Researcher: Our starting design is a 67-residue minibinder against a ubiquinone-binding protein from Gammaproteobacteria.

The target sequence is: MAVIERSALVLHSARQMFDLVNDVIHYPSFLPWCDGVEIHSQSEEEVVASLNINKGGVKQRFTTCNQLIEGHRIEMRLVDGPFSSLSGAWGFKALNETACKVSLDLHFEVSGSLTNIAVGKVFQQVANAMVDAFVKRAGEVYGA

The binder starts as: SEEERRRKYKEAKEYLDRFIEHAKRVVPDPVEREATIAIAQLAFMFIDDNYDEFIEIIREMREAASQ

In silico complex, binder last:
Amino acid sequence: MAVIERSALVLHSARQMFDLVNDVIHYPSFLPWCDGVEIHSQSEEEVVASLNINKGGVKQRFTTCNQLIEGHRIEMRLVDGPFSSLSGAWGFKALNETACKVSLDLHFEVSGSLTNIAVGKVFQQVANAMVDAFVKRAGEVYGA
Amino acid sequence: SEEERRRKYKEAKEYLDRFIEHAKRVVPDPVEREATIAIAQLAFMFIDDNYDEFIEIIREMREAASQ
């Protein structure tokens, strides 16, 4: 099993960042490569949603099952999509009442013609882009 | 420049498209083929200004798919 990690220190509370990342229905409004979200089920403990990703006519769709540890963690696994083994987690570690460490880790296994090195480079770029996008969005939503 | 970024984007997209056609020919298992194509597509989507790294990733995947 291989692991990719990306983190950032932000001047927003762990709760604010958790709420922002868990608000999947609004992803298309600020992620330019996300053109749709479909929520299949949602509760305080679990969200199952599909994300439609589109850039330049290149399209992908992922369905994740997210287990929620309110204000602290979102554990994700891929339940439908092109990858046989992909899971991950968002972490929100409070530094104080107005700052936290936001982290994303992704776990994957490869088989056949794929290599851990190539897949790892790609998922590192995905993780970087996801964390950076939510950090930027937090400034837009919670700043001033 | 904006024109240079558009040209490099087009080149990367063409490289992606050729890789997808290659994968359809050389990766016989449909599940593996779908995953291979999806990884290449994600690389393209999230590469931003790192087109040289994109090309390197695709080259590595092409070599792996040929084994």

How does it sit on the target?

Modeller: Every structure and binding effect here is computed, not measured. The binder's second helix supplies most of the interface. Its I39, L42 and A43 cover a hydrophobic patch that includes target F62, F83 and V122, while M45 lies along target strand residues and F46 sits between target W33 and a target helix. The binder's first helix touches target V58, and its third reaches target K121 and Q125. Each mutant is compared with the parent sequence, meaning the best design so far.

Researcher: Is the mutant with F46Y in helix 2 and I57M in helix 3 predicted to be the better binder?

Modeller: No, predicted worse, so the parent sequence stays. Tyrosine keeps target W33, V126 and A129 but loses Q125, while methionine retains target K121 and V122. The added hydroxyl may suit that largely nonpolar site poorly, though either substitution could be responsible.

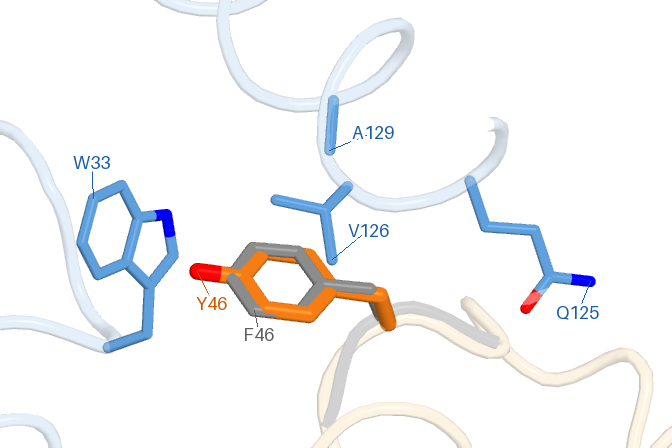
F46Y beside target W33, Q125, V126 and A129, with the old side chain gray, the new one orange and target residues blue. In every panel, a dashed line is a polar contact in that particular model; the discussion ignores those that don't recur across predictions.

Researcher: Is the binder improved by M45I in helix 2?

Modeller: It appears so in the prediction, and M45I is carried forward. Isoleucine keeps target I53, K55 and V58, gives up K59, Q60 and a backbone hydrogen bond to K55, and reaches W33. A compact, branched side chain may fit better against that tryptophan than flexible methionine.

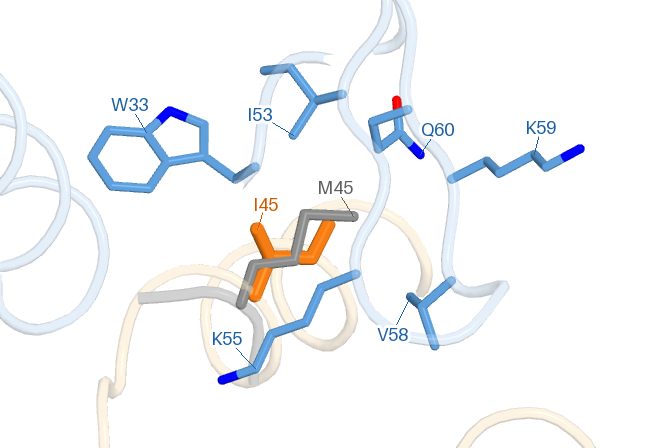
M45I with target W33, I53, K55, V58, K59 and Q60.

Researcher: How would you classify T36W with F46Y, both in helix 2: enhancing, neutral or detrimental?

Modeller: Detrimental to predicted affinity, so neither is kept. Tryptophan adds target S113 to threonine's contact with target L114, while tyrosine again loses target Q125. F46Y is a shared suspect, but it is not isolated.

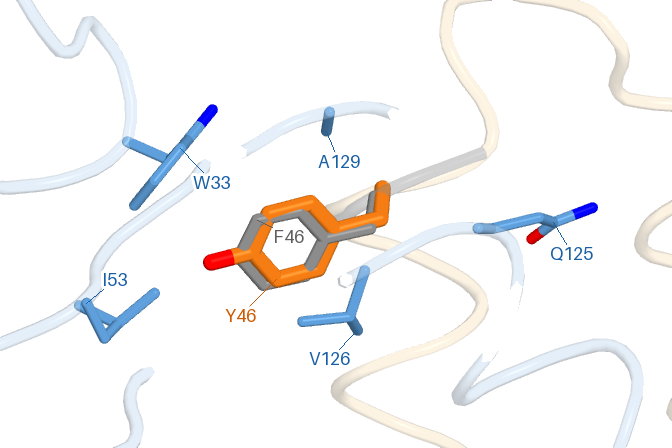
F46Y with target W33, I53, Q125, V126 and A129.

Researcher: What would you anticipate from L42F with F46Y, a helical turn apart?

Modeller: A large decline in predicted binding, and both are dropped. Phenylalanine meets target F62 and F83 just as leucine does, while position 46 loses target Q125 and A129. Two enlarged side chains may keep the helix from seating well.

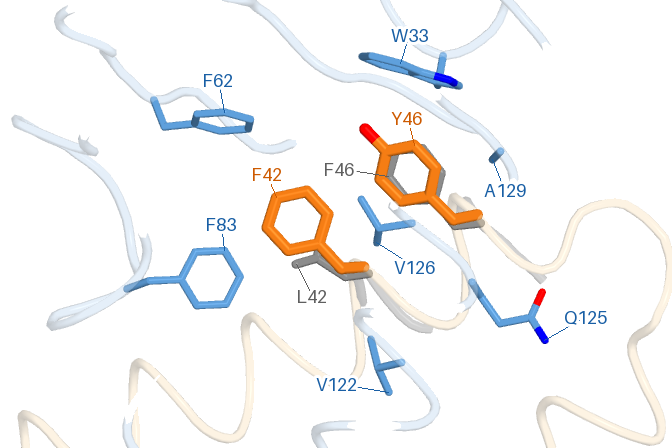
L42F and F46Y amid target W33, F62, F83, Q125, V126 and A129.

Researcher: V31E plus Q41K in helix 2: good idea or bad idea?

Modeller: Neither, really. Predicted binding holds steady, and the parent sequence stays. Position 31 has no stable target contact either way. Lysine remains against target V58 and trades glutamine's hydrogen bond with target Q60 for one to the target K59 backbone, plausibly an even exchange. A salt bridge also appears between binder D48 and target K55.

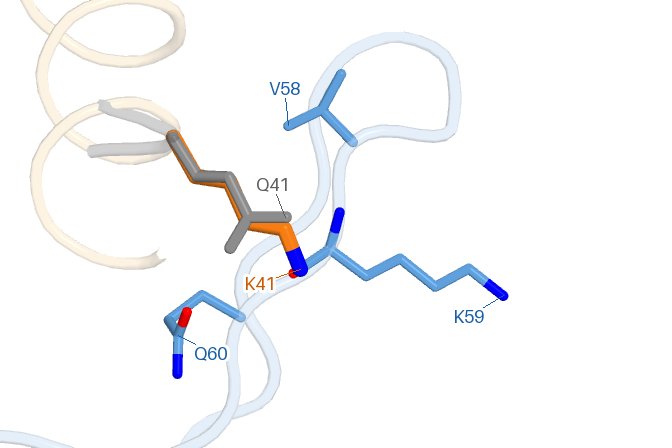
Q41K beside target V58, K59 and Q60.

Researcher: Is the I57W mutant predicted to bind better?

Modeller: No, predicted comparable, so it is not kept. Isoleucine touches target K121, whereas tryptophan lies against target A118 and V122 and hydrogen-bonds to the A118 backbone. There seems to be room for a large ring here, but no reward.

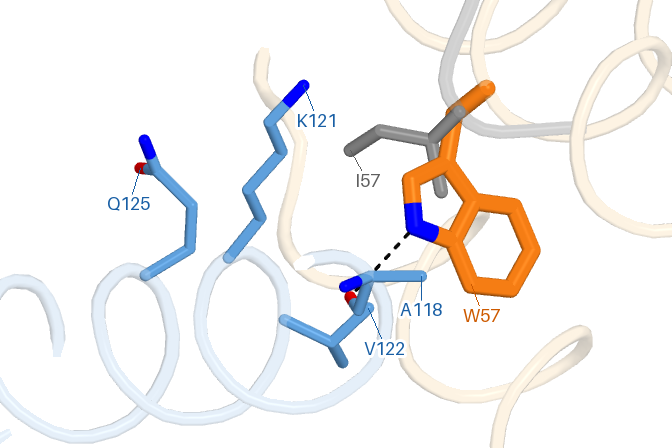
I57W with target A118, K121, V122 and Q125.

Researcher: Does E53Y in helix 3 improve the binder?

Modeller: It appears so; predicted binding improves, and Y53 joins the parent sequence. Glutamate hydrogen-bonds to target Q125, while tyrosine rests against it. The ring may cover that surface without the cost of drawing a charged group out of water.

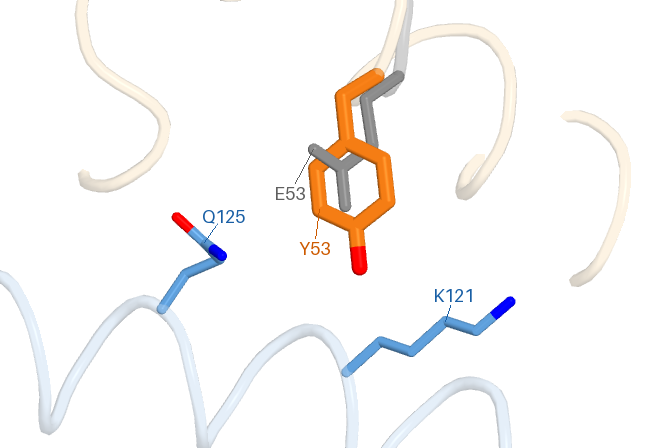
E53Y near target K121 and Q125.

Researcher: Is Y9M in helix 1, together with Q41K, enhancing, neutral or detrimental?

Modeller: Neutral, as modelled, and neither is retained. Tyrosine only grazes target K55 and G56, while methionine settles against K55. K41 again switches the hydrogen bond from target Q60 to the target K59 backbone, suggesting that either polar arrangement serves.

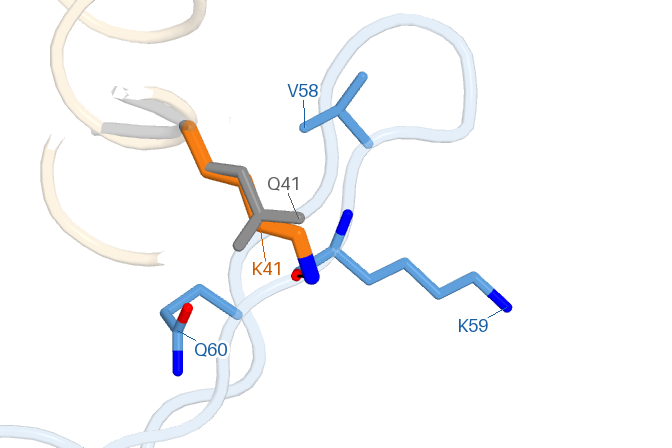
Q41K with target V58, K59 and Q60.

Researcher: What would you expect from E32Q, early in helix 2?

Modeller: Essentially no change in predicted binding, so E32 stays. Glutamate contacts target G112 and S113, hydrogen-bonding to the serine's side chain and backbone. Glutamine bonds to target S111 instead. This loop seems to accept different polar partners.

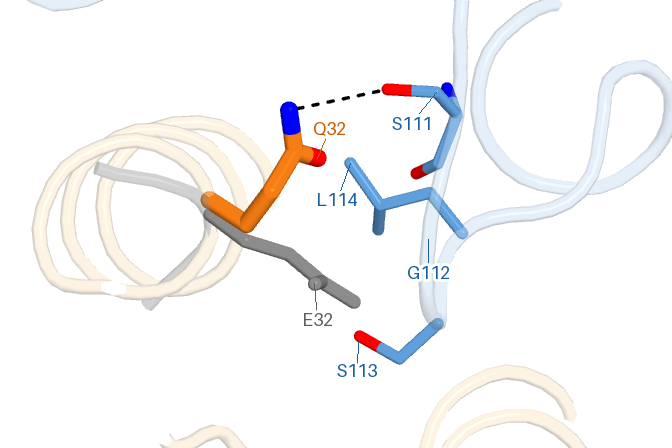
E32Q alongside target S111, G112, S113 and L114.

Researcher: Y53F with M61E, both in helix 3: good or bad for binding?

Modeller: Bad; predicted binding drops sharply, and both are discarded. Phenylalanine keeps the contact with target Q125. M61 only brushes target L114 and A118, whereas glutamate sits against both and hydrogen-bonds to target T115. Placing a charge beside those nonpolar residues may cost more than the bonds repay. Binder F44 also loses its backbone bond to target K55, and the substitutions' effects cannot be separated.

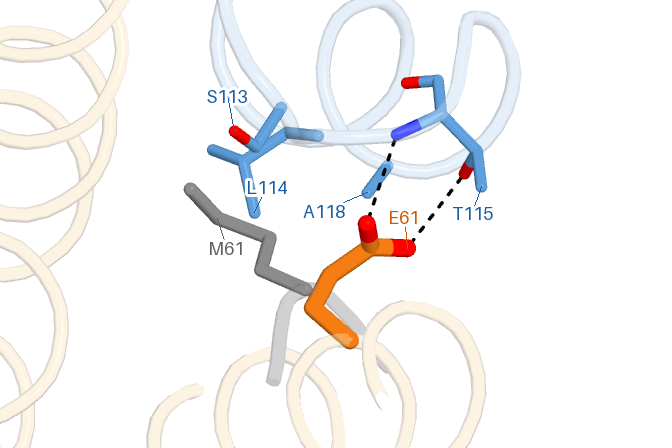
M61E with target S113, L114, T115 and A118.

Researcher: Is I57K predicted to give the better binder?

Modeller: No, predicted far worse, so I57 remains. Isoleucine lies against target K121, but lysine hardly reaches it, and binder I47 and Y53 both lose target Q125. Repulsion between the lysines may unsettle this side of the interface.

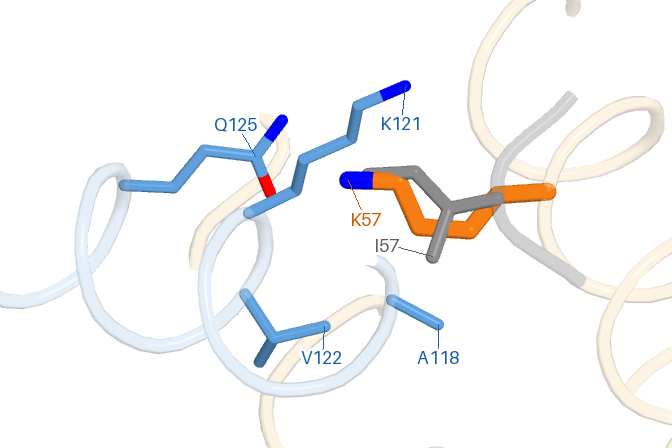
I57K near target A118, K121, V122 and Q125.

Researcher: Is the binder improved by F46L with M61I?

Modeller: It appears not; modelled binding worsens, and the parent sequence stands. Leucine retains target W33 and V126 but loses A129, while isoleucine makes firmer contact with target A118 than methionine does. Leucine may underfill the phenylalanine site, although M61I could contribute.

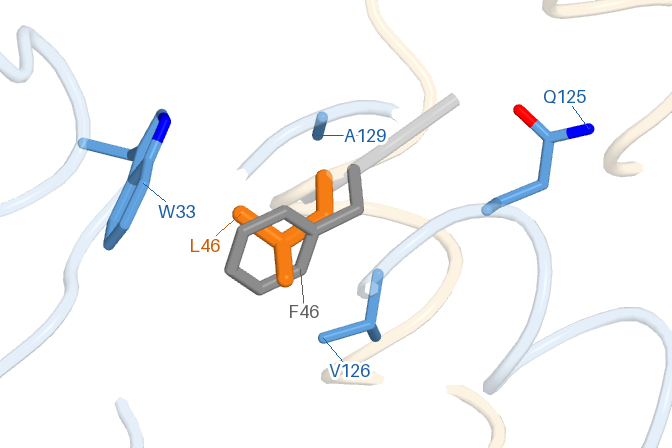
F46L among target W33, Q125, V126 and A129.

Researcher: How would you classify F46W alone?

Modeller: Strongly detrimental in the prediction, so F46 stays. Tryptophan keeps target W33, V126 and A129, adding target I53 and a backbone hydrogen bond to target Q125. However, binder I47 and Y53 lose that glutamine, and binder A35 loses target F83. The larger ring may gain its contacts by displacing other parts of the binder.

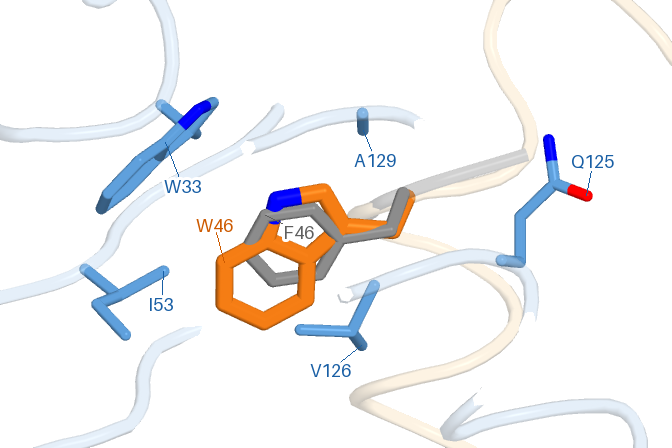
F46W with target W33, I53, Q125, V126 and A129.

Researcher: What do you anticipate from D48G, in the loop after helix 2, with A65V, near the end of helix 3?

Modeller: An improvement in predicted binding, and both enter the parent sequence. Aspartate only skims target K55, whereas glycine makes a backbone hydrogen bond to it, and binder Y51 now lies against it too. Valine exchanges alanine's faint contact with target S113 for packing against target L114. Glycine's flexibility may let the loop settle, and valine may bury more nonpolar surface, but neither can be credited alone.

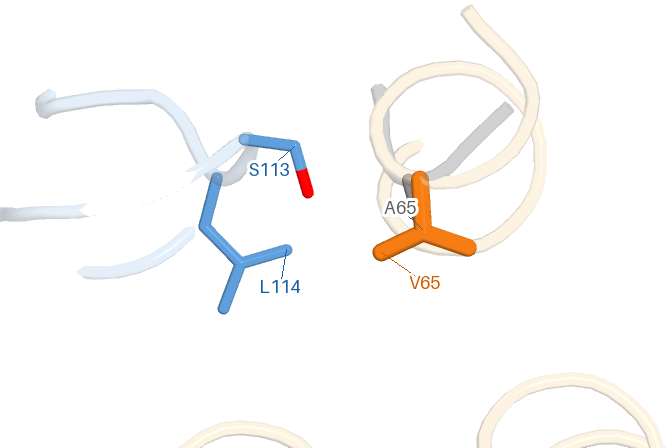
A65V beside target S113 and L114.

Researcher: I39V in helix 2: good idea or bad?

Modeller: Neither. Computed binding holds steady, and I39 stays. Valine keeps target F83, L114 and V122 but no longer reaches V119. The remaining hydrophobic contacts seem sufficient.

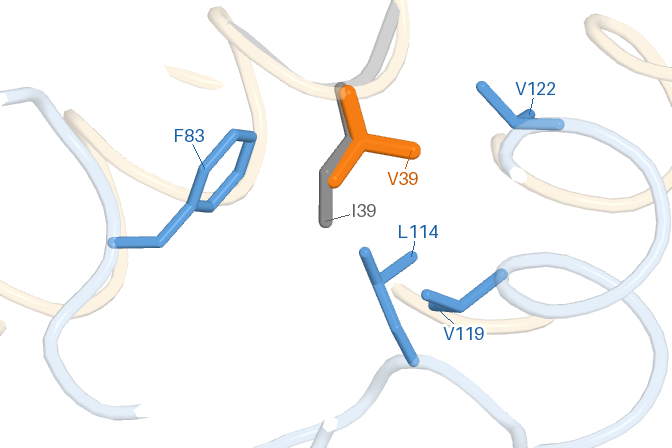
I39V with target F83, L114, V119 and V122.

Researcher: Is the mutant with F46D and I47T, at the end of helix 2, predicted to bind better?

Modeller: No, predicted far worse, and it is set aside. Aspartate hydrogen-bonds to the target V126 backbone but loses the ring's contacts with target W33, I53 and A129. Threonine scarcely reaches target Q125, where isoleucine rests. Replacing an aromatic ring with a charge in a hydrophobic site is a likely cause, though I47T may share the blame.

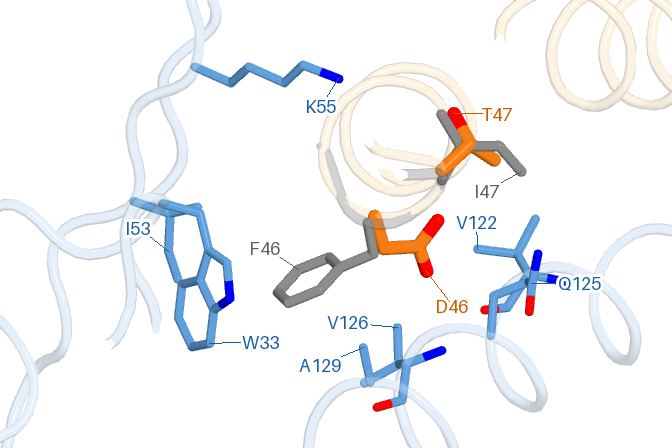
F46D and I47T with target W33, I53, Q125, V126 and A129.

Researcher: Does I58L in helix 3 improve the binder?

Modeller: It appears not; predicted binding is about the same, so binder I58 stays. Neither side chain makes a lasting target contact, which fits the small consequence of swapping such similar residues.

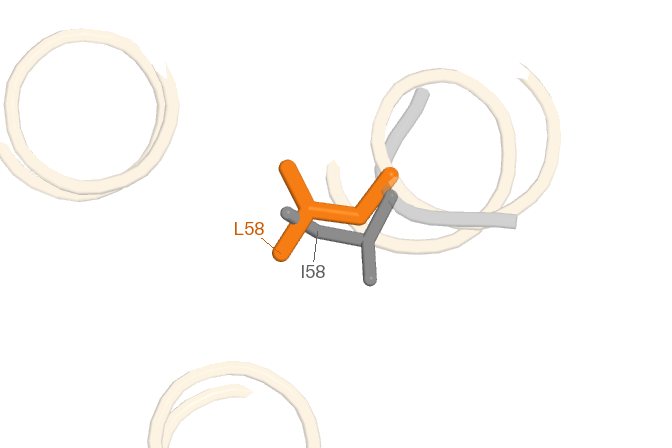
I58L, with no target residue close enough to be drawn.

Researcher: Is F44D in helix 2 enhancing, neutral or detrimental?

Modeller: Detrimental to computed affinity, so F44 is retained. Phenylalanine covers target K55 and V58 and makes a backbone hydrogen bond to K55. Aspartate merely grazes that valine, and binder K13 and L16 lose it as well. The ring may help gather both helices around this nonpolar spot.

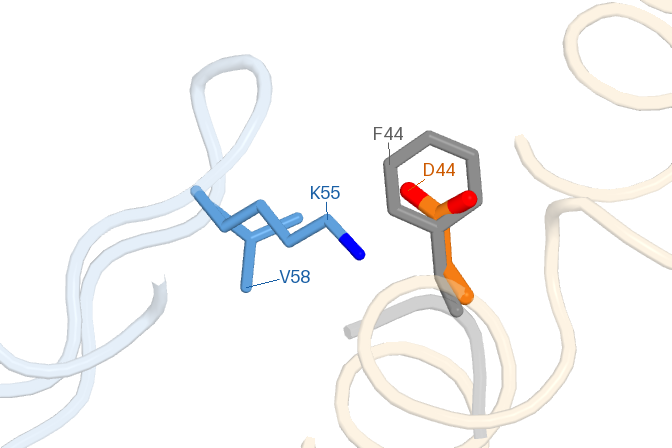
F44D beside target K55 and V58.

Researcher: What would you expect from A43W in helix 2 with Y53F?

Modeller: A decline in predicted binding, so neither is adopted. Tryptophan adds target Q125 to alanine's contact with target V122, but binder residues 47 and 53 lose Q125, and binder E60 loses its salt bridge to target K121. The bulky ring may crowd its neighbours, though Y53F could also matter.

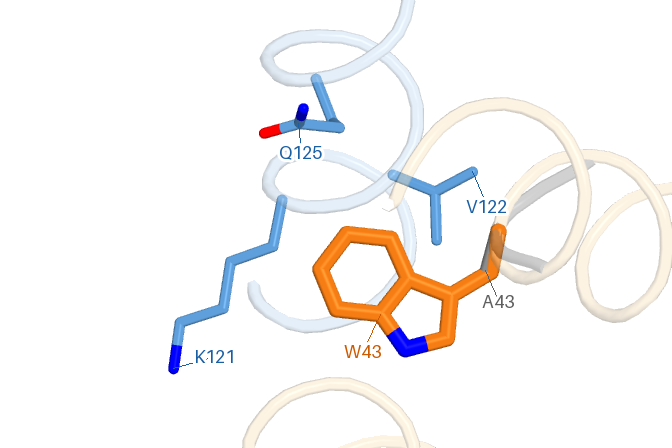
A43W with target K121, V122 and Q125.

Researcher: Which design ranks best overall?

Modeller: The one carrying M45I, D48G, E53Y and A65V. It is predicted to bind far better than the start, and its interface is modelled with confidence.

Its sequence is: SEEERRRKYKEAKEYLDRFIEHAKRVVPDPVEREATIAIAQLAFIFIGDNYDYFIEIIREMREAVSQ

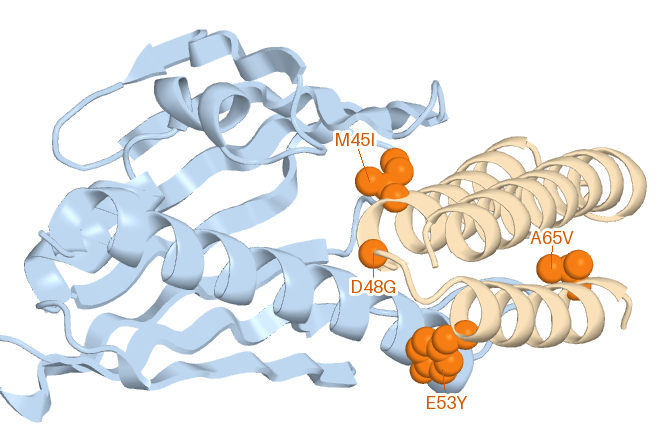
The whole final complex, with the target pale blue, the binder pale orange and side chains that differ from the start as orange spheres.

Researcher: What does this target want from a binder?

Modeller: The predictions favor a closely sized hydrophobic face on helix 2. That means aliphatic residues at 39 and 42 against target F83, phenylalanine at 44 over target V58, and isoleucine at 45 and phenylalanine at 46 beside target W33. Every mutant replacing F46 ranks lower, though only tryptophan is tested alone.

Around that core, they favor tyrosine at 53 against target Q125 and a nonpolar residue at 57 near target K121. Glycine at 48 and valine at 65 are favored as a pair, meeting target K55 and L114. Binder positions 32 and 41 tolerate the polar alternatives tried.

They argue against lysine at 57, aspartate at 44 and tryptophan at 46. Paired substitutions also suggest avoiding acidic residues at 46 and 61 and extra bulk at 42 and 43. New contacts do not ensure better predicted binding, so judge each side chain by what the rest of the interface keeps as well.